Mutating a nanobody against Arabidopsis BUB3.3

The starting design was a 121-residue nanobody that rested its CDR2 and CDR3 loops on a loop-rich, acidic surface of the mitotic checkpoint protein BUB3.3 from Arabidopsis thaliana. All structures and binding effects described here were predicted, not measured.

Target sequence: MSGDRLEFENPIEDAVSRLRFSPQSNNLLVASWDSYLRLYDVESSSLSLELNSQAALLDCCFENESTSFTSGSDGFIRRYDLNAGTVDTIGRHDDISTSIVYSYEKGEVISTGFDEKIKFWDTRQRESLVFSTDAGGAVGCVTVSGNNLVVCVDASMHIYDLRNLDEAFQSYASQVEVPIRCITSVPYSRGYAVGSVDGRVAVDFPNTSCSSEIKYSFRCHPKSRNGRLDGVCINAIEFSPCGSGTFVTGDNEGYVISWNAKSRRRLNELPRYSNSIASLAFDHTGELLAIASSHTYQDAKEKEEAPQVFIHRL

Starting nanobody: QVQLQESGGGLVQPGGSLRLSCAASGFTFESYAMSWVRQAPGEGREWVSSISWSGGSTYYADSVKGRFTIARDNVKNTLYLLMDSLKSDDTAVYYCAKHSYGLPWSRFDYWGQGTQVTVSS

Predicted structure:
């Protein structure tokens, strides 16, 4: 295994669903099915707080250094005051809420759920829910970049223009042709990288007019005698913020692999982790990679050893 | 004390139908996902179907898709399995199972005693 293992006052007792670094610091959010949201100061190597809720937490995001949000198995959207150490609810989906992101362009929280809704929350308003629209299906994953929101439904990307939410979303069929498990924005273009349930990565450029932005796809694991074959779910995909085209994938076999999207080359593979890779996050400088070695409940054959979080220095 | 009581099993001919019920008590039923799991003689337990806390999301094993329907009544605290077009392969004890969370893929924490379904050819 690679990197420094984080220590927690209350050990993580169930799956880690999401790791997020602050866009401004090395504060790390750790969302877990054990109902705790944990804030870890990676620079000082210390746990800052643990806040309990009443449901499995499935995603989290920062608004700023003092405020964060989670989505949960009970559909509640929860707001966390990281300075006061308090939590409250701001609204709810009518079923499981699976994804939550913050749009800095709109100043709003965006959540999705199995009720097939995308909900927009502005906690500066008297009533936090300010808009709701159809996702066009059950949402698997979400990313936001500038004025674009992308919501994945099965193998399709549903693209929303945040400046004009009254219009219908644009549907873009991913090259992977199977359910999309994870998505991230390409930081130097209007492209998106997706990881599939069957071990493929696609880099797509919807609506590109740039001739150098040519879509492609590949399998993270070529066939081998040892059974490292098709069907290894890609649970996490993240770009380094440094613009080099480096991105990382994390999969159900515990592999973290780095790639270069511009040269289309496999760069490096970390030593195998004991559990699936449930989440990956770069810090804002690209010098640190947070790695969640945790079951994901996406495959009944997953090992369910104690979840662990590592900081790998690049 | 969590209790799950299945009923509605019995002997049925191939092509027949049954409706299983599971009465739940001792917990806030509408906060948790529920499942049906079956066990044929001499076999391990096989997941059959799951339903989210709200009833809005349902899931089925490939072997039962299109023939079985899972439903829940959060007012009556009851889980259902409507089984149509029954086959001899469906012969098993059917268990009602409570998940730890409102998610239908989370761990099971409590089980009922089961109800026998026998499909005789």
């Amino acid at each position: 295994m690679s990197g420094d293992r984080l220590e927690f006052e209350n050990p993580i007792e169930d799956a880690v669903s999401r790791l997020r670094f602050s866009p401004q610091s090395n504060n790390l959010l750790v969302a877990s099915w054990d109902s705790y949201l944990r804030l870890y100061d990676v620079e000082s190597s210390s746990l800052s707080l643990e806040l309990n809720s009443q449901a499995a937490l499935l995603d989290c995001c920062f608004e700023n250094e003092s405020t964060s949000f989670t989505s949960g198995s009970d559909g509640f959207i929860r707001r966390y005051d990281l300075n006061a150490g308090t939590v409250d609810t701001i609204g709810r989906h009518d079923d499981i809420s699976t994804s939550i992101v913050y749009s800095y362009e709109k100043g709003e929280v965006i959540s999705t759920g199995f009720d097939e809704k995308i909900k927009f929350w502005d906690t500066r308003q008297r009533e936090s829910l300010v808009f709701s629209t159809d996702a066009g299906g059950a949402v698997g994953c979400v990313t936001v970049s500038g004025n674009n929101l992308v919501v994945c439904v099965d193998a399709s990307m549903h693209i929303y223009d945040l400046r004009n939410l009254d219009e219908a979303f644009q549907s873009y069929a991913s090259q992977v042709e199977v359910p999309i498990r994870c998505i991230t924005s390409v930081p130097y273009s209007r492209g998106y990288a997706v990881g599939s349930v069957d071990g493929r990565v696609a880099v797509d450029f919807p609506n590109t007019s740039c001739s150098s932005e040519i879509k492609y796809s590949f399998r993270c694991h070529p066939k081998s005698r040892n059974g490292r074959l098709d069907g290894v779910c890609i649970n996490a995909i993240e770009f380094s913020p440094c613009g080099s085209g480096t991105f990382v994938t994390g999969d159900n076999e515990g592999y973290v692999i780095s790639w270069n999207a511009k040269s289309r080359r496999r760069l490096n593979e970390l030593p195998r982790y004991s559990n699936s890779i449930a989440s990956l996050a770069f810090d804002h400088t690209g010098e640190l990679l947070a790695i969640a070695s945790s079951h994901t409940y996406q495959d009944a054959k997953e090992k369910e050893e104690a979840p662990q979080v590592f900081i790998h220095r690049l | 004390q969590v209790q799950l009581q299945e009923s509605g099993g019995g002997l049925v001919q191939p092509g027949g139908s049954l409706r299983l019920s599971c009465a739940a008590s001792g917990f806030t039923f509408e906060s948790y996902a529920m499942s049906w799991v079956r066990q044929a003689p001499g076999e391990g337990r096989e997941w059959v179907s799951s339903i989210s806390w709200s009833g809005g999301s349902t899931y089925y094993a490939d072997s039962v898709k299109g023939r079985f329907t899972i439903a829940r009544d959060n007012v009556k605290n009851t889980l259902y399995l409507l089984m149509d077009s029954l086959k001899s392969d469906d012969t098993a004890v059917y268990y009602c199972a409570k998940h730890s969370y409102g998610l239908p893929w989370s761990r099971f924490d409590y089980w009922g005693q089961g109800t026998q379904v026998t499909v005789s050819s």

Residues were numbered sequentially along each chain, without an antibody scheme. In CDR2, Ser52, Ser54 and Ser57 hydrogen-bonded to target Asp95, with binder Trp53 packed alongside. In CDR3, Tyr101, Leu103, Trp105 and Ser106 gathered around target Trp33, while binder Arg107 formed salt bridges with target Asp14 and Glu304. Each candidate was compared with the best design so far, called the reference.

Candidate 1 combined G56K and R107N. Gly56 had grazed target Asp95, and Arg107 had bonded to target Tyr297 besides making its salt bridges. The result was a predicted loss, with no reliable pose. Removing a charge paired with two carboxylates was a plausible cause.

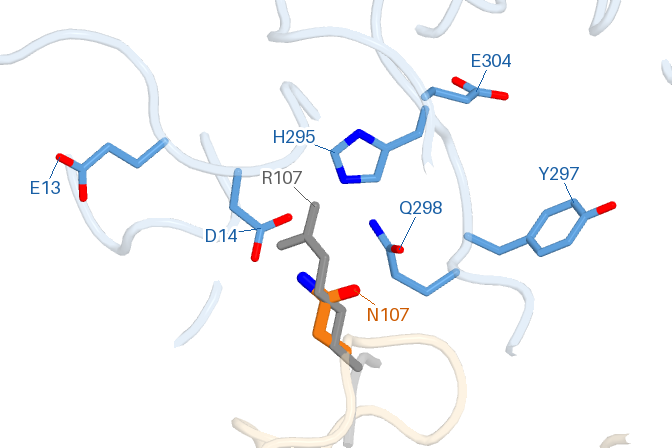
R107N near target Asp14, Tyr297 and Glu304, with the old side chain gray, the new one orange and target residues blue. These views use one predicted model apiece and draw its polar contacts as dashes; some don't hold up in repeat predictions, and the text doesn't count them.

Candidate 2 paired E30S, at a CDR1 position without lasting contact, with S106R, where serine lay against target Trp33. A predicted loss followed, and the binder could not be placed confidently. Arginine may have crowded the tryptophan.

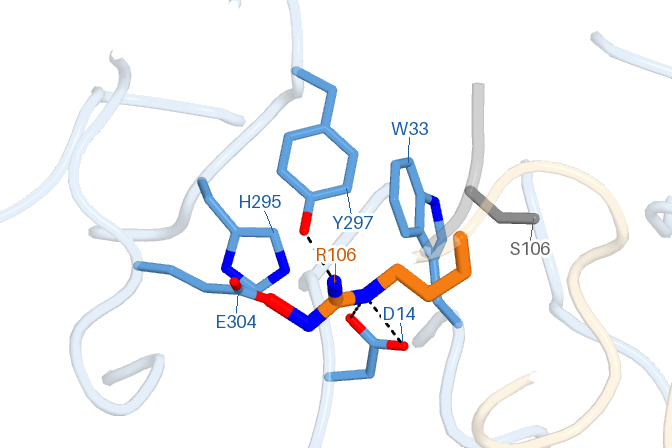
S106R near target Trp33 and Tyr297.

Candidate 3 joined E30S to Y110V in CDR3; neither original residue steadily touched the target. A slight predicted gain made it the reference. The replacements also stayed clear, so contacts offered no explanation.

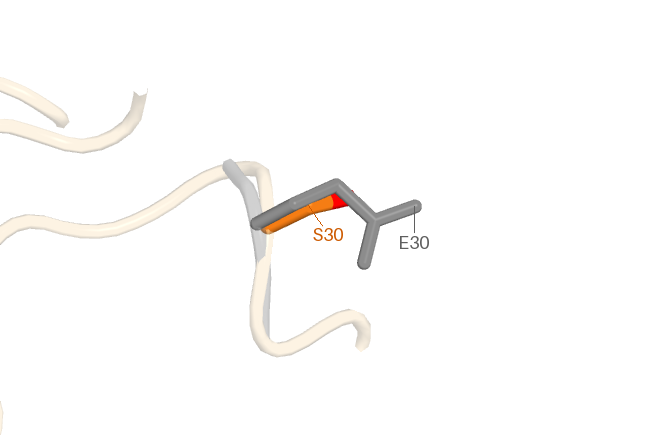
E30S, with no target residue close enough to draw.

Candidate 4 carried A33S in CDR1 and the reversion V110Y, both at positions without steady contact. It gave a predicted loss and an uncertain pose, for no evident reason.

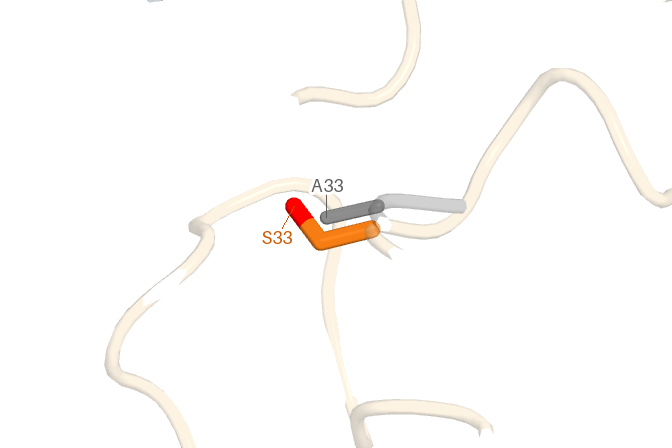
A33S, with no target residue within drawing range.

Candidate 5 introduced Y59F, L103M and S106A. Tyr59 in CDR2 had brushed target Phe114, Leu103 had nestled among target Trp33, Leu58, Ser73 and Ile96, and Ser106 had leaned on that tryptophan. The predicted gain was large, and all three were kept. Phe59 and Met103 retained the same partners, Ala106 eased off target Trp33, and binder Trp105 traded target Tyr297 for Ile96. A better nonpolar fit was possible, though no single mutation could be credited.

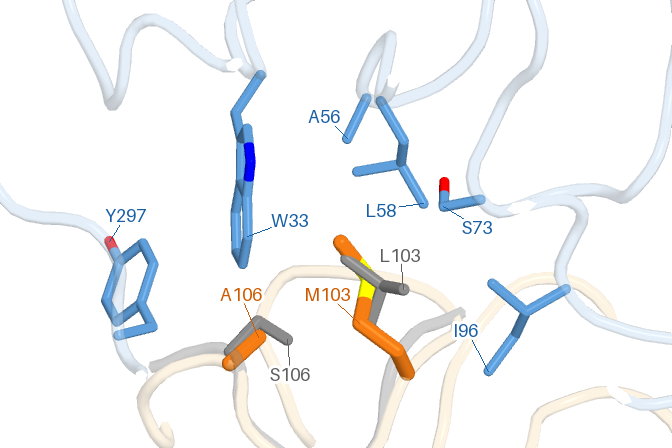
L103M and S106A near target Trp33, Leu58 and Ile96.

Candidate 6 contained S100K, M103I and V110Y in CDR3. Of the old residues, only Met103 had steady contacts, in the patch around target Trp33. Predicted binding was essentially unchanged, and the reference stood. Lys100 made a salt bridge with target Asp14, but binder Ile103 and Trp105 lost target Ile96, perhaps cancelling the benefit.

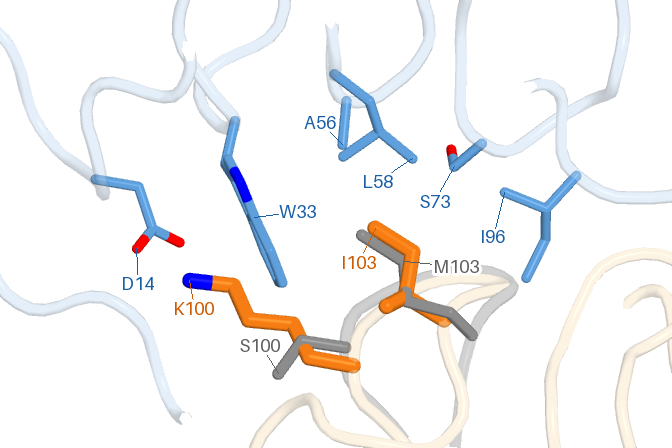
M103I and S100K near target Asp14, Trp33 and Ile96.

Candidate 7 brought S54Y and A106F. Ser54 had hydrogen-bonded to target Asp95 and the Asp94 backbone, while Ala106 had skimmed target Trp33. The predicted loss was large, and no dependable pose emerged. Either ring may have been too bulky, and tyrosine was unlikely to reproduce serine's short-range bonds.

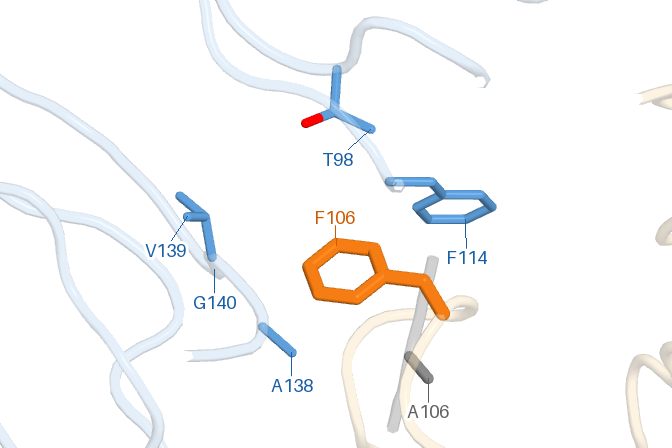
A106F near target Thr98, Phe114 and Ala138, with the old binder laid onto the new pose.

In candidate 8, S54V and S57Y replaced two serines bonded to target Asp95. A large predicted loss resulted, with the pose unresolved. Stripping two small hydrogen-bond donors from one carboxylate probably undermined the hold of CDR2.

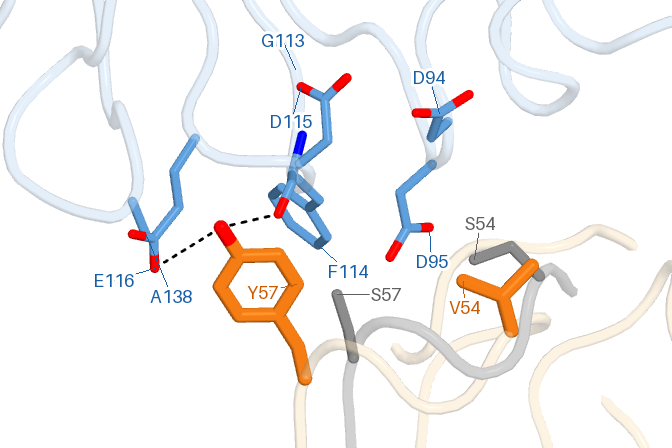
S57Y and S54V near target Asp94, Asp95 and Phe114.

Candidate 9 made S100R and V110Y, where neither old residue had a steady partner. It produced a predicted gain and became the reference. Arg100 formed a salt bridge with target Asp14 as binder Arg107 gave up that bridge, and binder Trp105 gained contacts with target Tyr297 and the Gln298 backbone. Extra positive charge probably suited this acidic edge, although S100R was never tried alone.

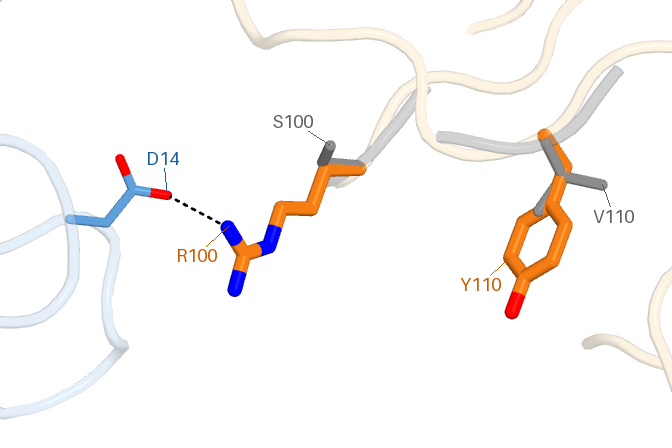
S100R and V110Y, with target Asp14.

Candidate 10 combined W53H, R100K and Y101F. Trp53 had bonded to the target Ser73 backbone and covered target Asp74, Arg92, Asp94 and Asp95. Arg100 and Tyr101 had both engaged target Asp14, the tyrosine also bonding to the target Trp33 backbone. This caused a large predicted loss and left no trustworthy pose. The smaller ring at 53 and missing hydroxyl at 101 were likely contributors.

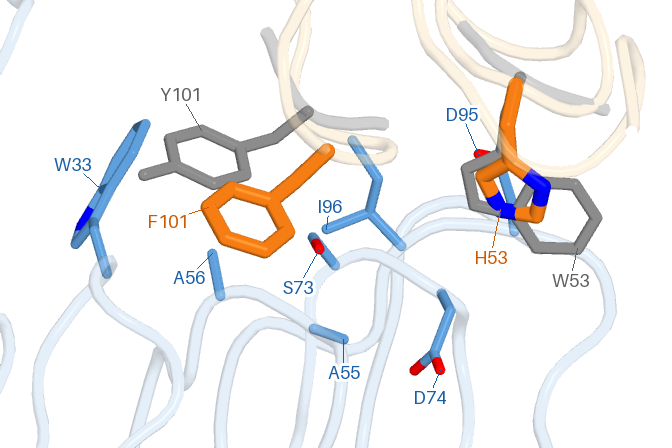
W53H and Y101F near target Trp33, Ser73 and Asp95.

Candidate 11 carried S57T, R100K and M103V. On the target, Ser57 had bonded to Asp95, Arg100 had paired with Asp14, and Met103 had touched Trp33, Ala56 and Ile96. The outcome was a predicted loss. Thr57 and Lys100 preserved those polar links, and Val103 still reached target Trp33 and Ile96. Several neighboring packing contacts shifted, but none clearly explained the loss.

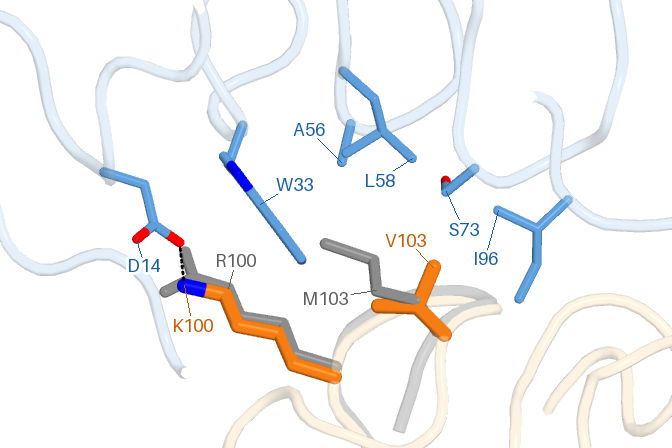
M103V and R100K near target Asp14, Trp33 and Ile96.

Candidate 12 placed G56K and S57V beside target Asp95, which the glycine had grazed and the serine had bonded. Predicted binding stayed about level, so neither was adopted. Lys56 lay against target Asp94 and Asp115, and Val57 against target Phe114, possibly offsetting the lost serine bonds.

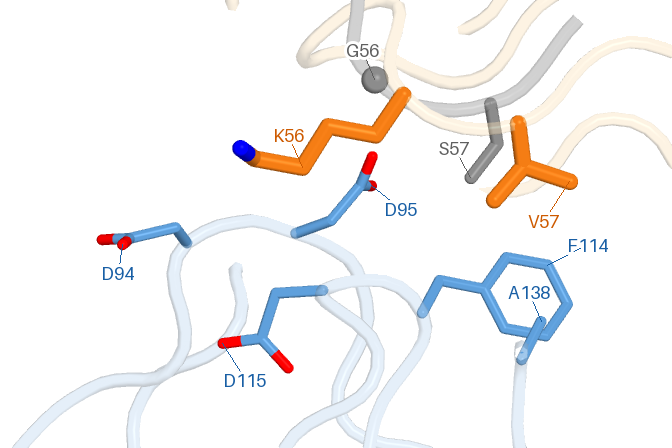
S57V and G56K near target Asp94, Asp95 and Phe114.

Candidate 13 made G56K alone, replacing the glycine that lightly touched target Asp95. It became the reference through a slight predicted gain. Lys56 formed a salt bridge with target Asp94 and contacted target Asp115, while binder Ser57 switched from target Asp95 to the Phe114 backbone. Charge complementarity was the likely benefit, which also pointed to R107N as the problem in candidate 1.

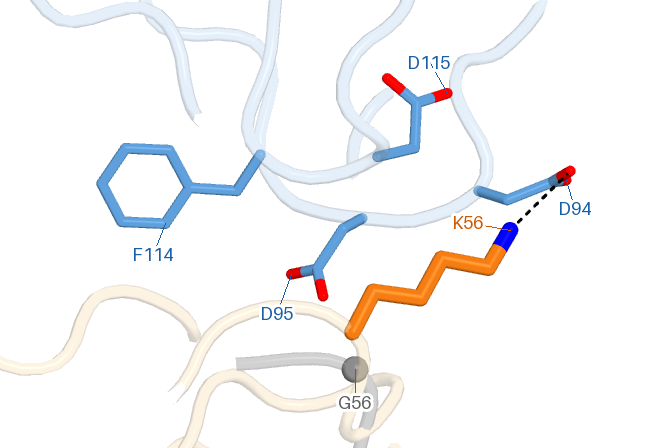
G56K near target Asp94, Asp95 and Asp115.

Candidate 14 paired S57V with M103I. Ser57 had bonded to the target Phe114 backbone, and Met103 had touched target Trp33, Leu58 and Ile96. The prediction hardly moved, and the reference remained. Val57 kept the packing without the bond, and Ile103 added target Ser73, suggesting that both sites tolerated branched aliphatic residues.

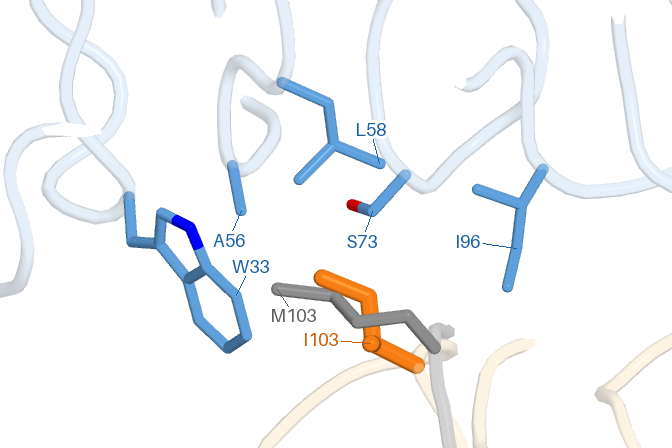
M103I near target Trp33, Leu58, Ser73 and Ile96.

Candidate 15 introduced S57F and W105Y. Both old residues had contacted target Phe114, and Trp105 had also spanned target Trp33 and Ile96. There was a large predicted loss. Phe57 packed broadly, but Tyr105 retained only target Trp33, so the smaller ring probably failed to bridge the hydrophobic patch.

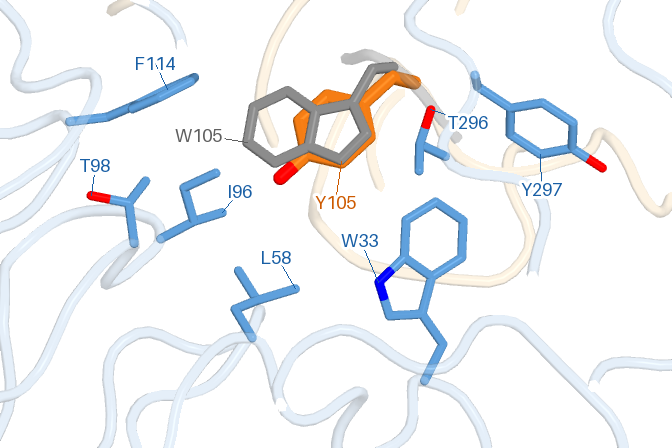
W105Y near target Trp33, Ile96 and Phe114.

Candidate 16 combined S57V, K65R and M103I. Ser57 had adjoined target Phe114, Met103 had occupied the target Trp33 patch, and framework Lys65 had no lasting contact. A slight predicted loss ensued. Val57 and Ile103 packed as in candidate 14, and Arg65, the sole sequence difference, found no steady partner, leaving the small drop unexplained.

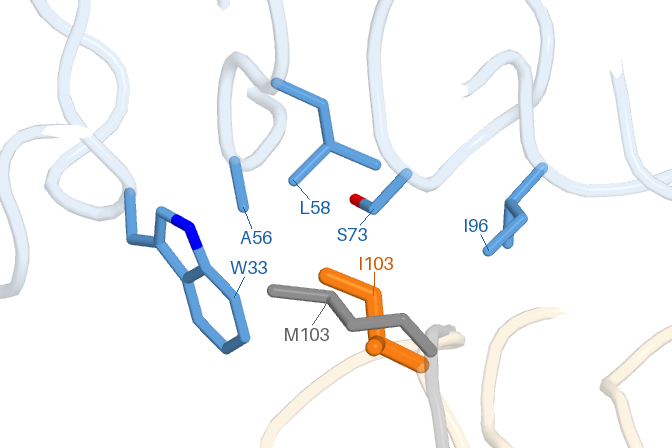
M103I beside target Trp33, Ser73 and Ile96.

Candidate 17 contained F27G, S57I and M103I. Phe27 in CDR1 had made no steady contact, whereas Ser57 and Met103 had rested on the target's Phe114 and Trp33 patches. A slight predicted gain carried all three forward. Ile57 reached target Phe114, Glu116 and Ala138, Ile103 touched target Trp33 and Ser73, and Gly27 stayed clear. Wider packing at 57 may have helped, but its effect was not isolated.

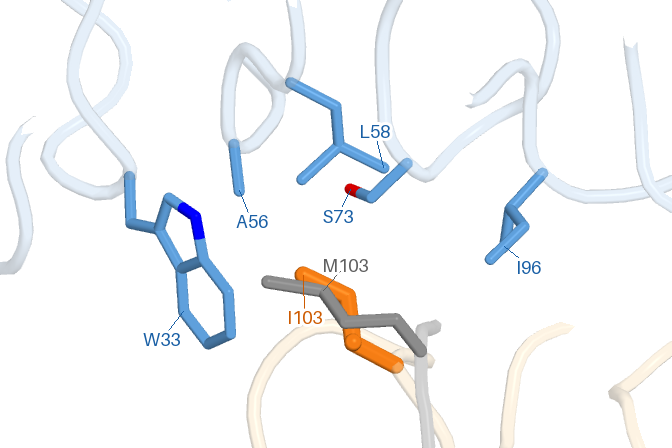
M103I among target Trp33, Ala56 and Ser73.

Candidate 18 made G27F, I57S and R100K. Gly27 had no partner, Ile57 had covered target Phe114, Glu116 and Ala138, and Arg100 by then engaged target Tyr297 and Glu304. The predicted loss was slight. Ser57 held only target Phe114, and Lys100 merely brushed target Asp14, suggesting that the replacements lacked useful reach.

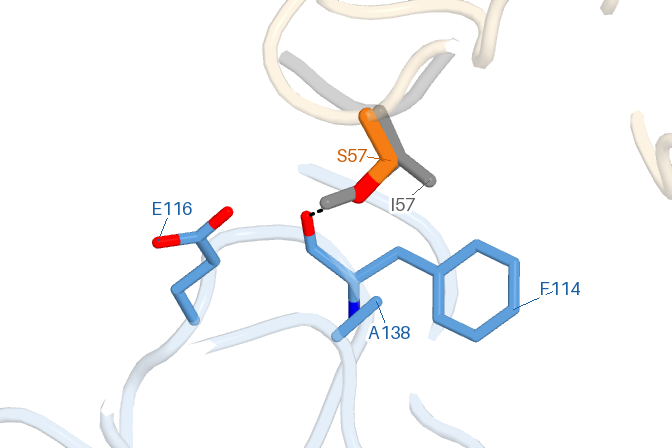
I57S near target Phe114, Glu116 and Ala138.

Candidate 17 was the best overall, with a confidently modelled interface and a large predicted gain over the start. It carried F27G, E30S, G56K, S57I, Y59F, S100R, L103I and S106A.

Final nanobody: QVQLQESGGGLVQPGGSLRLSCAASGGTFSSYAMSWVRQAPGEGREWVSSISWSGKITFYADSVKGRFTIARDNVKNTLYLLMDSLKSDDTAVYYCAKHRYGIPWARFDYWGQGTQVTVSS

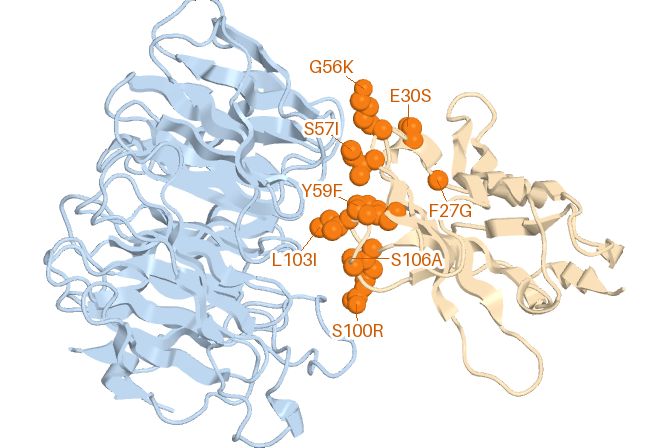
The whole final complex, with the target pale blue, the binder pale orange and side chains that differ from the start as orange spheres.

The predictions favored a binder with two anchors. In CDR2, small donors at Ser52 and Ser54 held target Asp95 beside the broad ring of binder Trp53, while binder Ile57 and Phe59 covered target Phe114. In CDR3, target Trp33 was best surrounded by Tyr101, methionine or isoleucine at 103, Trp105 and a small residue at 106. Positive side chains at binder Lys56, Arg100 and Arg107 complemented the acidic borders. Although the evidence came from combined mutations, the predictions argued against replacing Ser54, adding bulk at 106, trimming the aromatics at 53, 101 or 105, and removing the charge at 107.